# Designing a minibinder against an actinomycete phosphatase

The target, a phosphatase from Actinomycetes (possibly a single domain of it): MISPTAPQILAETDAILFDFNGTLSNDEDLLQSCYAQALLELNYPALGVTEYEALLGRSEPDIAETLIRARSDKDIKAQTTLLIDAVARQYQTACQQVPRVSTATVFMIKELAKTHKLGIVTGTLRRLIEPVLSDLGIAEYFHTVITIEDVHKGKPAPEGFLLGAAHLHISPSKIMVFEDSAAGVAAAHAAGMKVIAVGPAAGLSEFLEKIEDFPHIAV

The starting binder, an 87-residue minibinder: MRYRWVLDVRKEAASEEEIDDVEDELRERLPDAEVEREPLDEDSDVARFLIDYDEDADPKEIALALARVQESYPNTEGPKLDFYDDD

Backbone model:
């Protein structure tokens, strides 16, 4: 089913800001596996059955520190850094073997870039996202990539999205956001932007999955 | 078209002294910006601060400064971006 609202919103926007993990990249299970393996490499107790799920939506530094604090009372900063290092290596290796940004998504990015300025606003680390964008040859389509290192407060604070707007030099009212999390939706709304929720909870994931006929696919 | 950053303080949540303190901290953290309290009428619910700077300024430094002010003054709202014409 095609929603008339999505084509009208897209036509009325000048820029698109994307969330990365869970939106452009289907990598939640991969990240969980990376954390599980990295904890074992550092000789820490395994992830609990629901432990990672309870941390979904937090920034990567926050997740890593939380997992270390649950397992150690010494050298928290140093051990958090080691955990992040291990996760980053495993994430990069896995994404090179099996890309988590689909070819359909890559095509959509290239098509949208013809008519819109594109950017990314993510709670992940620059060293996780940049190699993925480079390896897929899509880094050049994004005018800005705002990572957790660029902000003082992560989602649901609007800071990252406002930075994205400032870098694009486009009013928030002319920006559409694609997000898969409640915190991200709240951040985008607080920034004064239009939001399309994606993924299983949105019921509108067909927009991202039906890009063969973009821009004719309505959401 | 130009843009400015906007930070509001709800008057019900702050004394005039506290609003003055917010203004002072904005000027201290953003010495190269023009900070102005918008002359809203007496019935306005907010004291509004407009932060203007050269288009060459790094928006990340401005956003960080505003976030630091908001940590010190949790009764602030925003920030927002306001795009306007040069009149």
């Amino acid at each position: 089913m095609i929603s008339p609202t999505a084509p009208q919103i897209l036509a009325e926007t000048d820029a698109i800001l994307f969330d990365f993990n869970g939106t452009l990249s289907n990598d939640e299970d991969l990240l969980q596996s990376c954390y599980a393996q990295a904890l074992l490499e550092l000789n820490y107790p395994a992830l609990g059955v629901t432990e990672y799920e309870a941390l979904l939506g937090r920034s990567e530094p926050d997740i890593a520190e939380t997992l270390i604090r649950a397992r150690s009372d010494k050298d928290i900063k140093a051990q958090t850094t080691l955990l992040i290092d291990a996760v980053a290596r495993q994430y990069q290796t896995a994404c090179q073997q099996v890309p988590r940004v689909s070819t359909a998504t890559v095509f959509m990015i290239k098509e949208l870039a013809k008519t819109h300025k594109l950017g990314i606003v993510t709670g992940t680390l620059r060293r996780l996202i940049e190699p993925v964008l480079s390896d897929l040859g899509i880094a050049e389509y994004f005018h800005t990539v705002i990572t957790i290192e660029d902000v003082h407060k992560g989602k649901p604070a609007p800071e990252g999205f406002l930075l994205g707007a400032a870098h694009l030099h486009i009013s928030p009212s002319k920006i559409m956001v694609f997000e898969d999390s409640a915190a991200g939706v709240a951040a985008a709304h607080a920034a004064g932007m239009k939001v399309i929720a994606v993924g299983p909870a949105a019921g509108l994931s067909e927009f991202l999955e039906k890009i063969e006929d973009f821009p004719h696919i309505a959401v | 078209m130009r843009y400015r950053w906007v930070l509001d303080v709800r008057k019900e949540a702050a004394s005039e002294e506290e609003i003055d303190d917010v203004e002072d901290e904005l000027r201290e953290r953003l010495p190269d910006a023009e900070v102005e309290r918008e002359p809203l009428d007496e019935d306005s619910d907010v004291a509004r601060f407009l932060i203007d700077y050269d288009e060459d300024a790094d928006p990340k430094e401005i956003a960080l400064a505003l976030a630091r002010v908001q940590e010190s003054y949790p009764n602030t709202e925003g920030p927002k971006l306001d795009f306007y014409d040069d009149d």

The site spans helices and loops from target Asp150 to Ser173. At the start, the binder's second helix lies against target Asp150, His152, Leu163, Ala166 and His167, while its first and fourth strands cover Leu162, Ala165, Ala166 and the stretch from His169 to Pro172.

All structures and binding effects here are predicted by computation, not measured in a laboratory. Each edit is made on the working design, the best so far, and compared with it.

## 1. E71Q

Binder Glu71, on the second helix, hydrogen-bonds to target His152. What happens when E71Q swaps its acid for an amide?

The design ranks lower, and no reliable pose emerges. Glutamine can still form hydrogen bonds, so the negative charge may be what matters. The starting binder remains the working design.

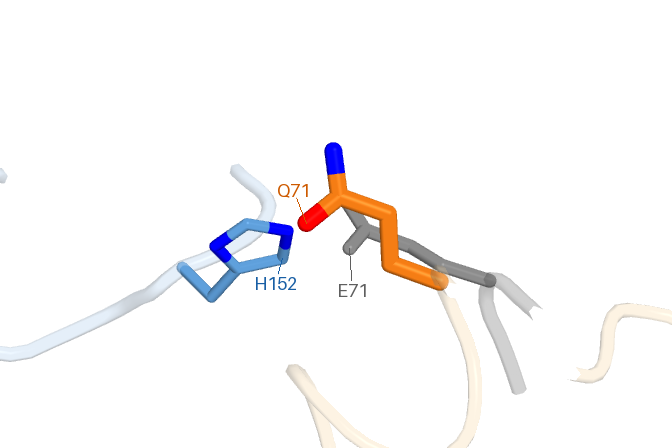
E71Q beside target His152, with the old side chain gray, the new one orange and the target's residues blue. The close-ups each come from a single predicted structure, whose polar contacts are dashed; a bond that most other predictions lack is treated as absent in the text.

## 2. K80E

Binder Lys80, on the fourth strand, only grazes target Leu162. What does reversing its charge with K80E do?

The edit is computed to be strongly favorable, and this becomes the working design. Glu80 hydrogen-bonds to target Ser171 and Ser173, and the pose shifts. Binder Tyr3 gains a hydrogen bond to target His169, and binder Trp5 now packs against target Ala166 and Pro172. Binder Pro59, Ala67 and Glu71 lose their contacts with target Ala166, His152 and His152, respectively. A carboxylate is a good acceptor for serine hydroxyls, and probably anchors the strand in its new position.

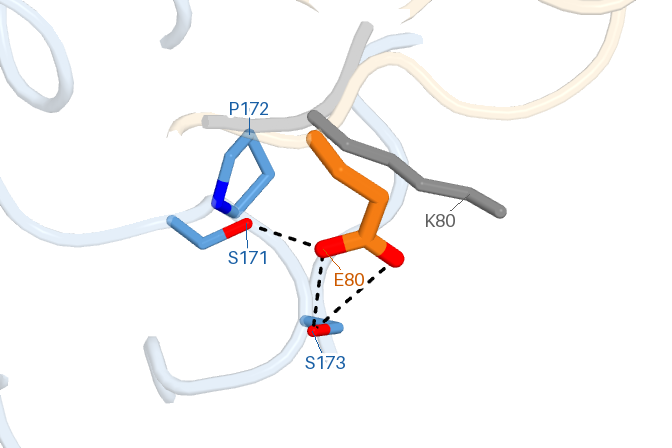
K80E with target Ser171, Pro172 and Ser173, the old binder superimposed on the new pose.

## 3. L66Q

On the second helix, binder Leu66 just brushes target Leu162. How does the polar replacement L66Q fare?

It ranks far lower, with no dependable placement on the target. Since the leucine makes so little contact, its role may be to support the binder's own packing.

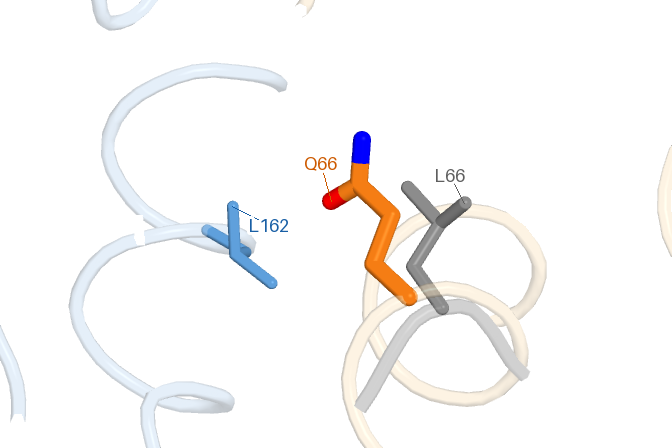
L66Q near target Leu162.

## 4. L66Y

L66Y puts an aromatic ring in place of the same leucine at the fringe of target Leu162. What is the result?

This design is far inferior by the score. Tyr66 likewise hardly reaches Leu162. Binder Phe83 gains packing against target Ile170, but binder Pro59 loses target Leu163. Both replacements suggest that leucine's shape and nonpolar character help keep the helix seated.

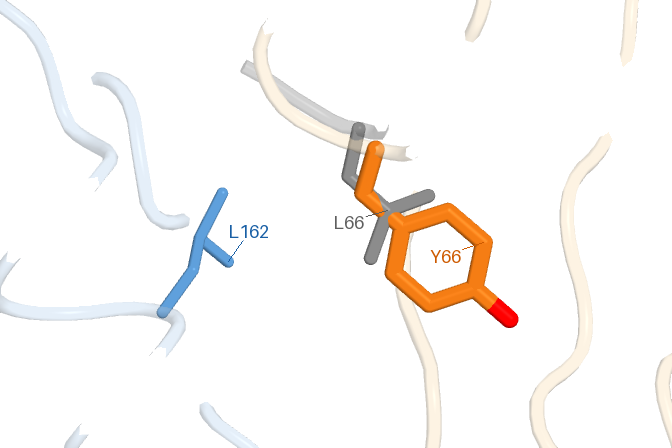
L66Y near target Leu162.

## 5. A63P

Binder Ala63, within the second helix, rests against target Leu162 and Leu163. What follows from A63P?

The edit is computed to be highly unfavorable, and the pose becomes uncertain. Proline lacks the backbone NH that a helix uses for hydrogen bonding, and its ring may also crowd a spot where alanine fits closely.

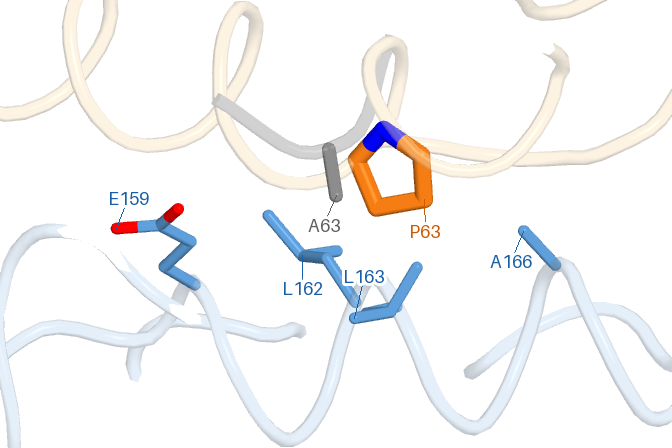
A63P superimposed on the earlier pose, with target Glu159, Leu162, Leu163 and Ala166.

## 6. A67L

One helical turn along, binder Ala67 lies against target Pro158 and Glu159. How does the larger side chain of A67L compare?

It ranks lower. Leu67 keeps both partners, and binder Glu71 gains packing against target Lys153. However, binder Pro59 parts from target Leu163, and binder Leu64 from target Glu159. The added bulk probably props the helix away from the surface.

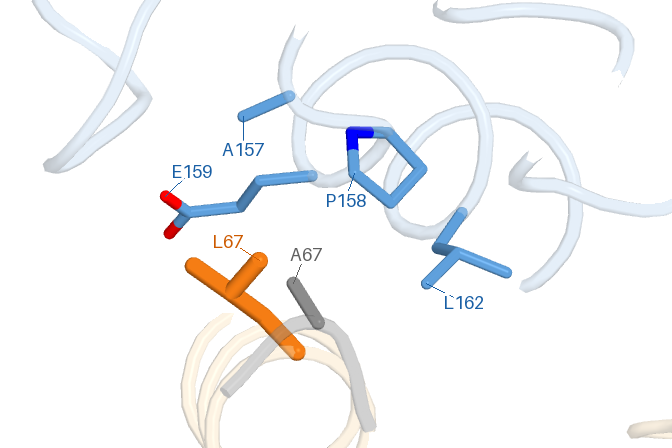
A67L with target Ala157, Pro158, Glu159 and Leu162.

## 7. E80L

Binder Glu80 hydrogen-bonds to target Ser171 and Ser173. What happens when E80L makes this position hydrophobic?

The design falls far lower in rank and has no trustworthy pose. A leucine side chain cannot accept hydrogen bonds, which supports the idea that the serines want an acceptor here. The working design keeps Glu80.

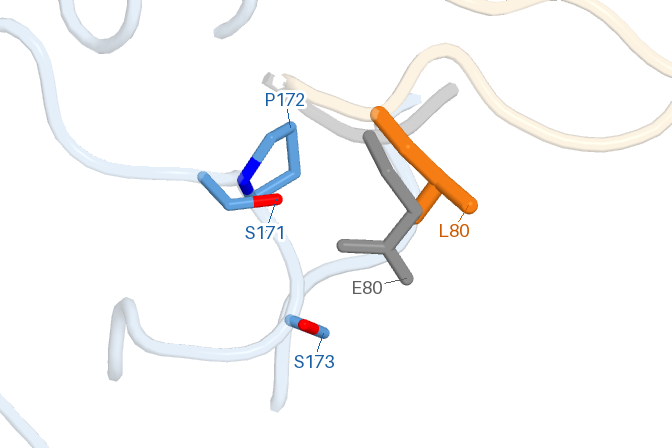
E80L superimposed on the earlier pose, with target Ser171, Pro172 and Ser173.

## 8. A63K

A63K replaces the binder methyl group that meets target Leu162 and Leu163 with a long, positive side chain. How does it score?

By the score it is greatly inferior, and the binder cannot be placed reliably. There is probably too little room for lysine, and the leucines offer nothing to balance its charge.

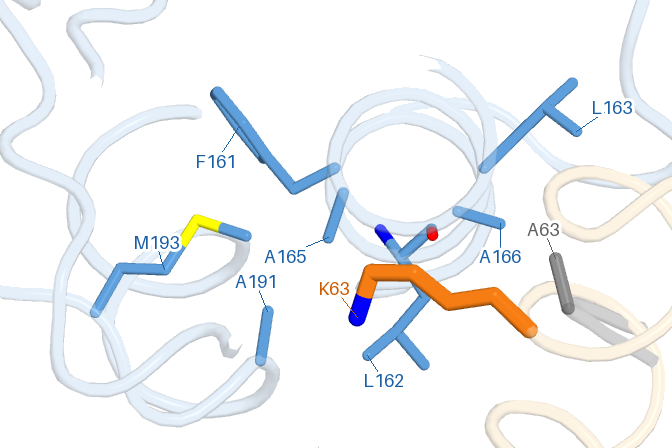
A63K superimposed on the earlier pose, with target residues including Leu162, Leu163, Ala165 and Ala166.

## 9. L81E

Binder Leu81 packs along target His169, Ile170 and Ser171, and makes a backbone hydrogen bond to Ser171. What does L81E do to this part of the fourth strand?

The change is computed to be very unfavorable, leaving no convincing pose. Glutamate could in principle keep the backbone bond, so the likely costs are lost nonpolar packing and a partly buried charge. An acid that suits position 80 does not suit its neighbor.

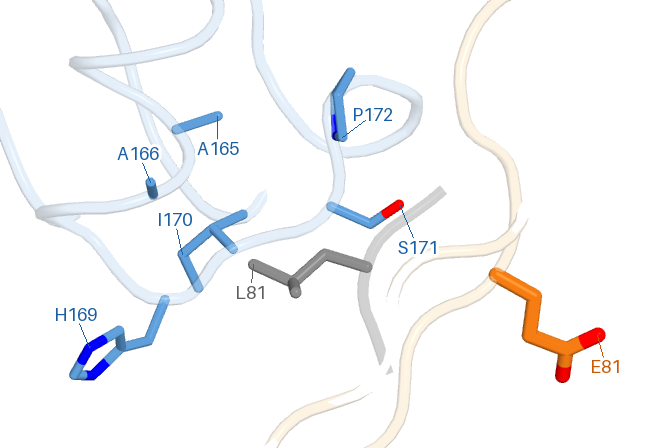
L81E superimposed on the earlier pose, with target Ala165, Ala166, His169, Ile170, Ser171 and Pro172.

## 10. L64E

Binder Leu64, on the second helix, packs against target His152 and Glu159. Where does L64E rank?

It ranks much lower, and its position on the target is unresolved. The edit probably gives up useful nonpolar contact while bringing a negative charge close to target Glu159 and Asp150.

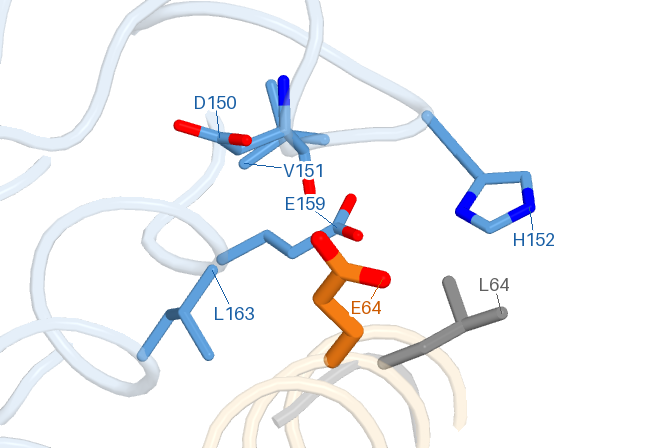
L64E superimposed on the earlier pose, with target Asp150, Val151, His152, Glu159 and Leu163.

## 11. M1R

Met1, at the binder's N-terminus, has no consistent contact with the target. What effect does M1R have?

The design is far superior by the score and becomes the working design, carrying both K80E and M1R. Arg1 makes no lasting target contact either, so the contacts do not explain the gain.

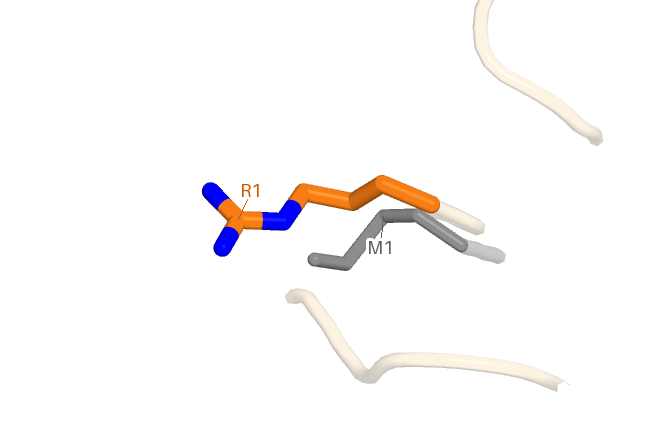
M1R, with no target residue close enough to be drawn.

## 12. W5I

Binder Trp5, on the first strand, covers target Leu162, Ala166 and Pro172. How does the smaller hydrophobic residue of W5I fare?

The edit is computed to be strongly unfavorable. Ile5 has no stable contact with the target. The hydrogen bond from binder Tyr3 to target His169 disappears, as does the packing of binder Pro59 on target Leu163 and binder Leu64 on target Glu159. Binder Gln70 and Phe83 pick up target Pro158 and His169, respectively. Isoleucine seems too short to span the patch that the broad indole ring covers.

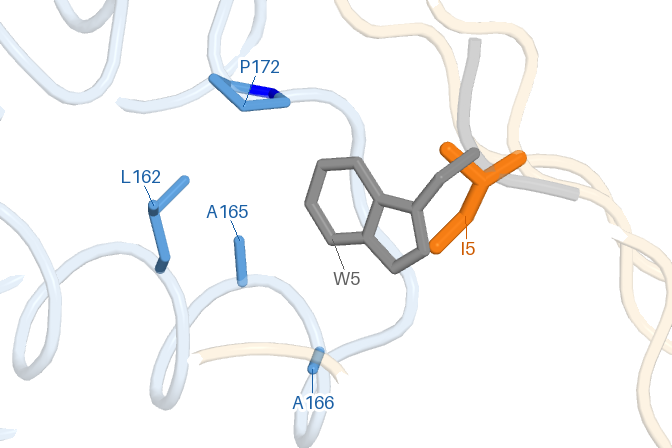
W5I with target Leu162, Ala165, Ala166 and Pro172.

## 13. A67V

A67V adds a compact, branched side chain where binder Ala67 meets target Pro158 and Glu159. What is the outcome?

The design is inferior by the score. Val67 holds the same partners, but binder Pro59 and Leu64 lose target Leu163 and Glu159, just as with leucine here. The bond between binder Tyr3 and target His169 goes too. Even a modest increase in size appears to unsettle the helix.

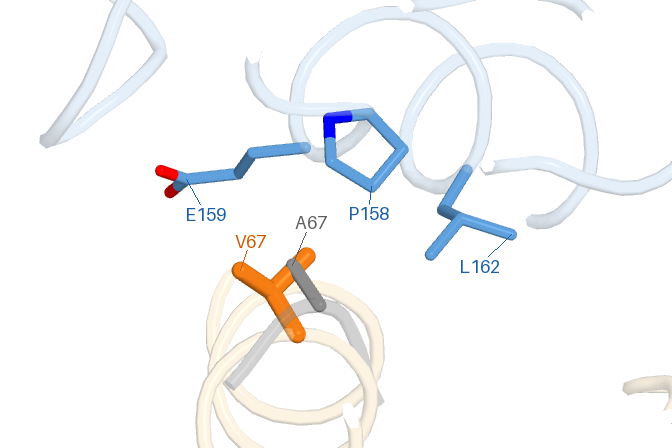
A67V with target Pro158, Glu159 and Leu162.

## 14. E71A

In the working design, binder Glu71 forms a salt bridge with target Lys153 and packs against target Pro158. What happens when E71A trims it to a methyl group?

The design ranks lower. Ala71 no longer engages the target consistently, presumably because it has neither the reach nor the charge. Although glutamate's partner has changed since the first design, both neutral replacements point to the value of an acid here.

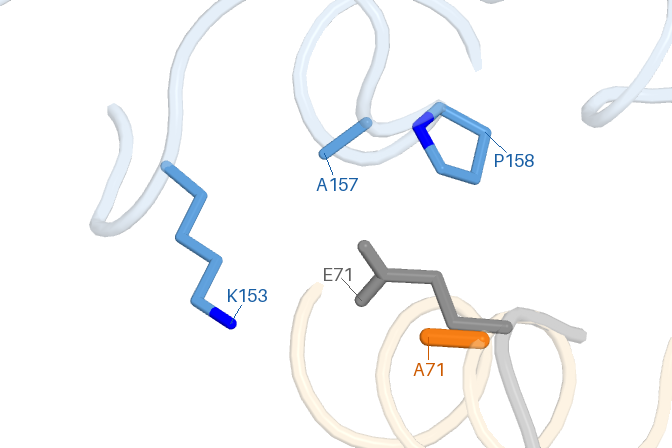
E71A with target Lys153, Ala157 and Pro158.

## 15. A13L

Ala13 sits in a binder loop, with no persistent target contact. What does A13L do?

It is computed to be unfavorable. Leu13 also stays clear of the target, and the interface contacts offer no explanation for the decline.

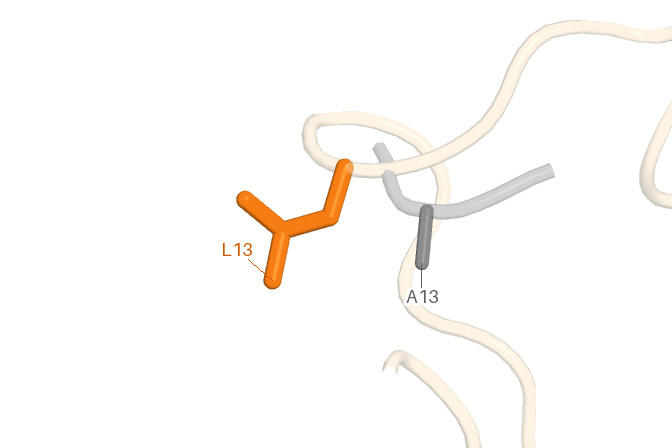
A13L, with no target residue near enough to be shown.

## 16. L64T

L64T puts a small hydroxyl-bearing residue where binder Leu64 lies against target His152 and Glu159. How does it compare?

By the score, it is inferior. Thr64 hydrogen-bonds to both residues and still packs against His152. Meanwhile, binder Lys60 loses its salt bridge with target Asp150 and its packing against target Asp150 and Leu163. The new bonds apparently fail to make up for leucine's nonpolar surface and these neighboring contacts.

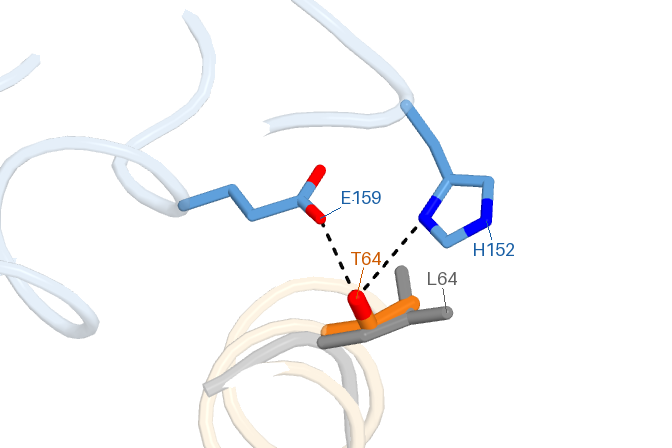
L64T with target His152 and Glu159.

## 17. A63R

A63R places a guanidinium-tipped side chain where binder Ala63 touches target Leu162 and Leu163. Where does this design rank?

It ranks far lower, without a credible pose. Together with proline and lysine, arginine suggests that this tight, nonpolar spot needs a small residue that sits comfortably in a helix.

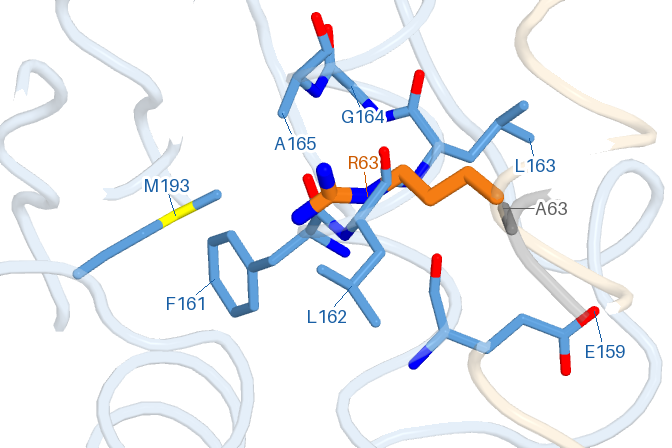
A63R superimposed on the earlier pose, with target residues including Glu159, Leu162, Leu163 and Ala165.

## 18. L64N

L64N offers an amide to target His152 and Glu159, the packing partners of binder Leu64. What is the result?

The edit is computed to be unfavorable. Asn64 hydrogen-bonds to both residues and packs against both, so lost partners do not account for this. Polar groups pay a price for leaving water, and asparagine favors helices less than leucine does. Either could contribute, and both would also apply to threonine.

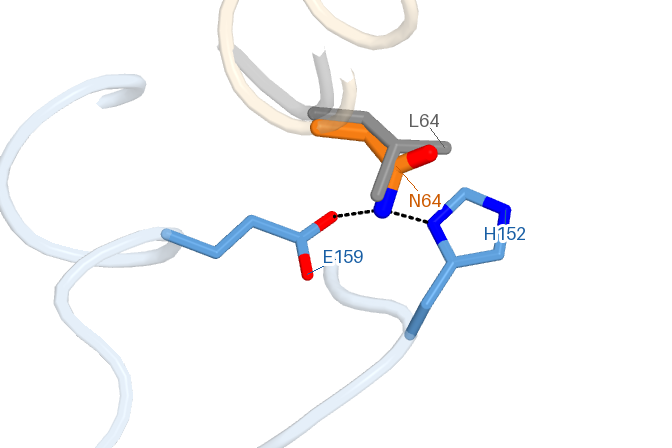
L64N with target His152 and Glu159.

## What this target wants from a binder

The best design carries K80E and M1R, ranks far higher than the start and has a confidently predicted interface.

Its sequence: RRYRWVLDVRKEAASEEEIDDVEDELRERLPDAEVEREPLDEDSDVARFLIDYDEDADPKEIALALARVQESYPNTEGPELDFYDDD

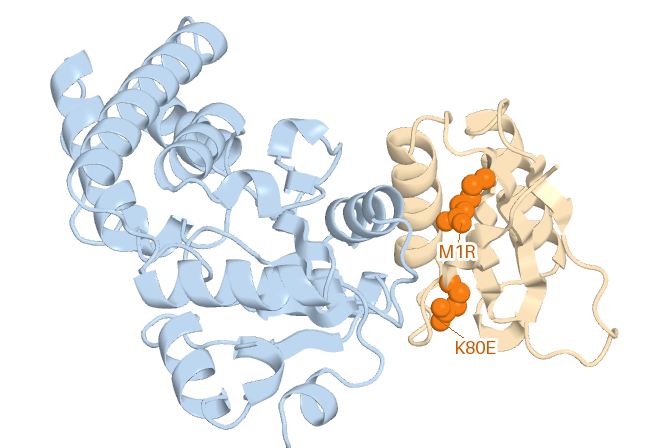
The whole final complex, with the target pale blue, the binder pale orange and the side chains that differ from the start as orange spheres.

On the binder's strands, the predictions favor glutamate at 80 for target Ser171 and Ser173, leucine at 81 along target His169 to Ser171, and a broad aromatic residue at 5 over target Leu162, Ala166 and Pro172. Arginine at 1 is also favored, for reasons the contacts do not reveal.

On the second helix, they favor alanine at 63 against target Leu162 and Leu163, and at 67 against target Pro158 and Glu159. Leucine is preferred at 64 and 66, and an acid at 71 for target Lys153.

Other contacts are modelled but never tested by an edit. Binder Lys60 pairs with target Asp150, binder Tyr3 hydrogen-bonds to target His169, and binder Gln70 to the backbone of target Ala190. Binder Pro59 packs against target Leu163 and His167, and binder Pro79 against target Leu162.

The predictions argue against added bulk at binder positions 63 and 67, proline at 63, charge at 63 or 81, leucine at 13, shrinking Trp5, and removing the acids at 71 and 80. They also disfavor polar replacements for Leu64, even those that gain hydrogen bonds.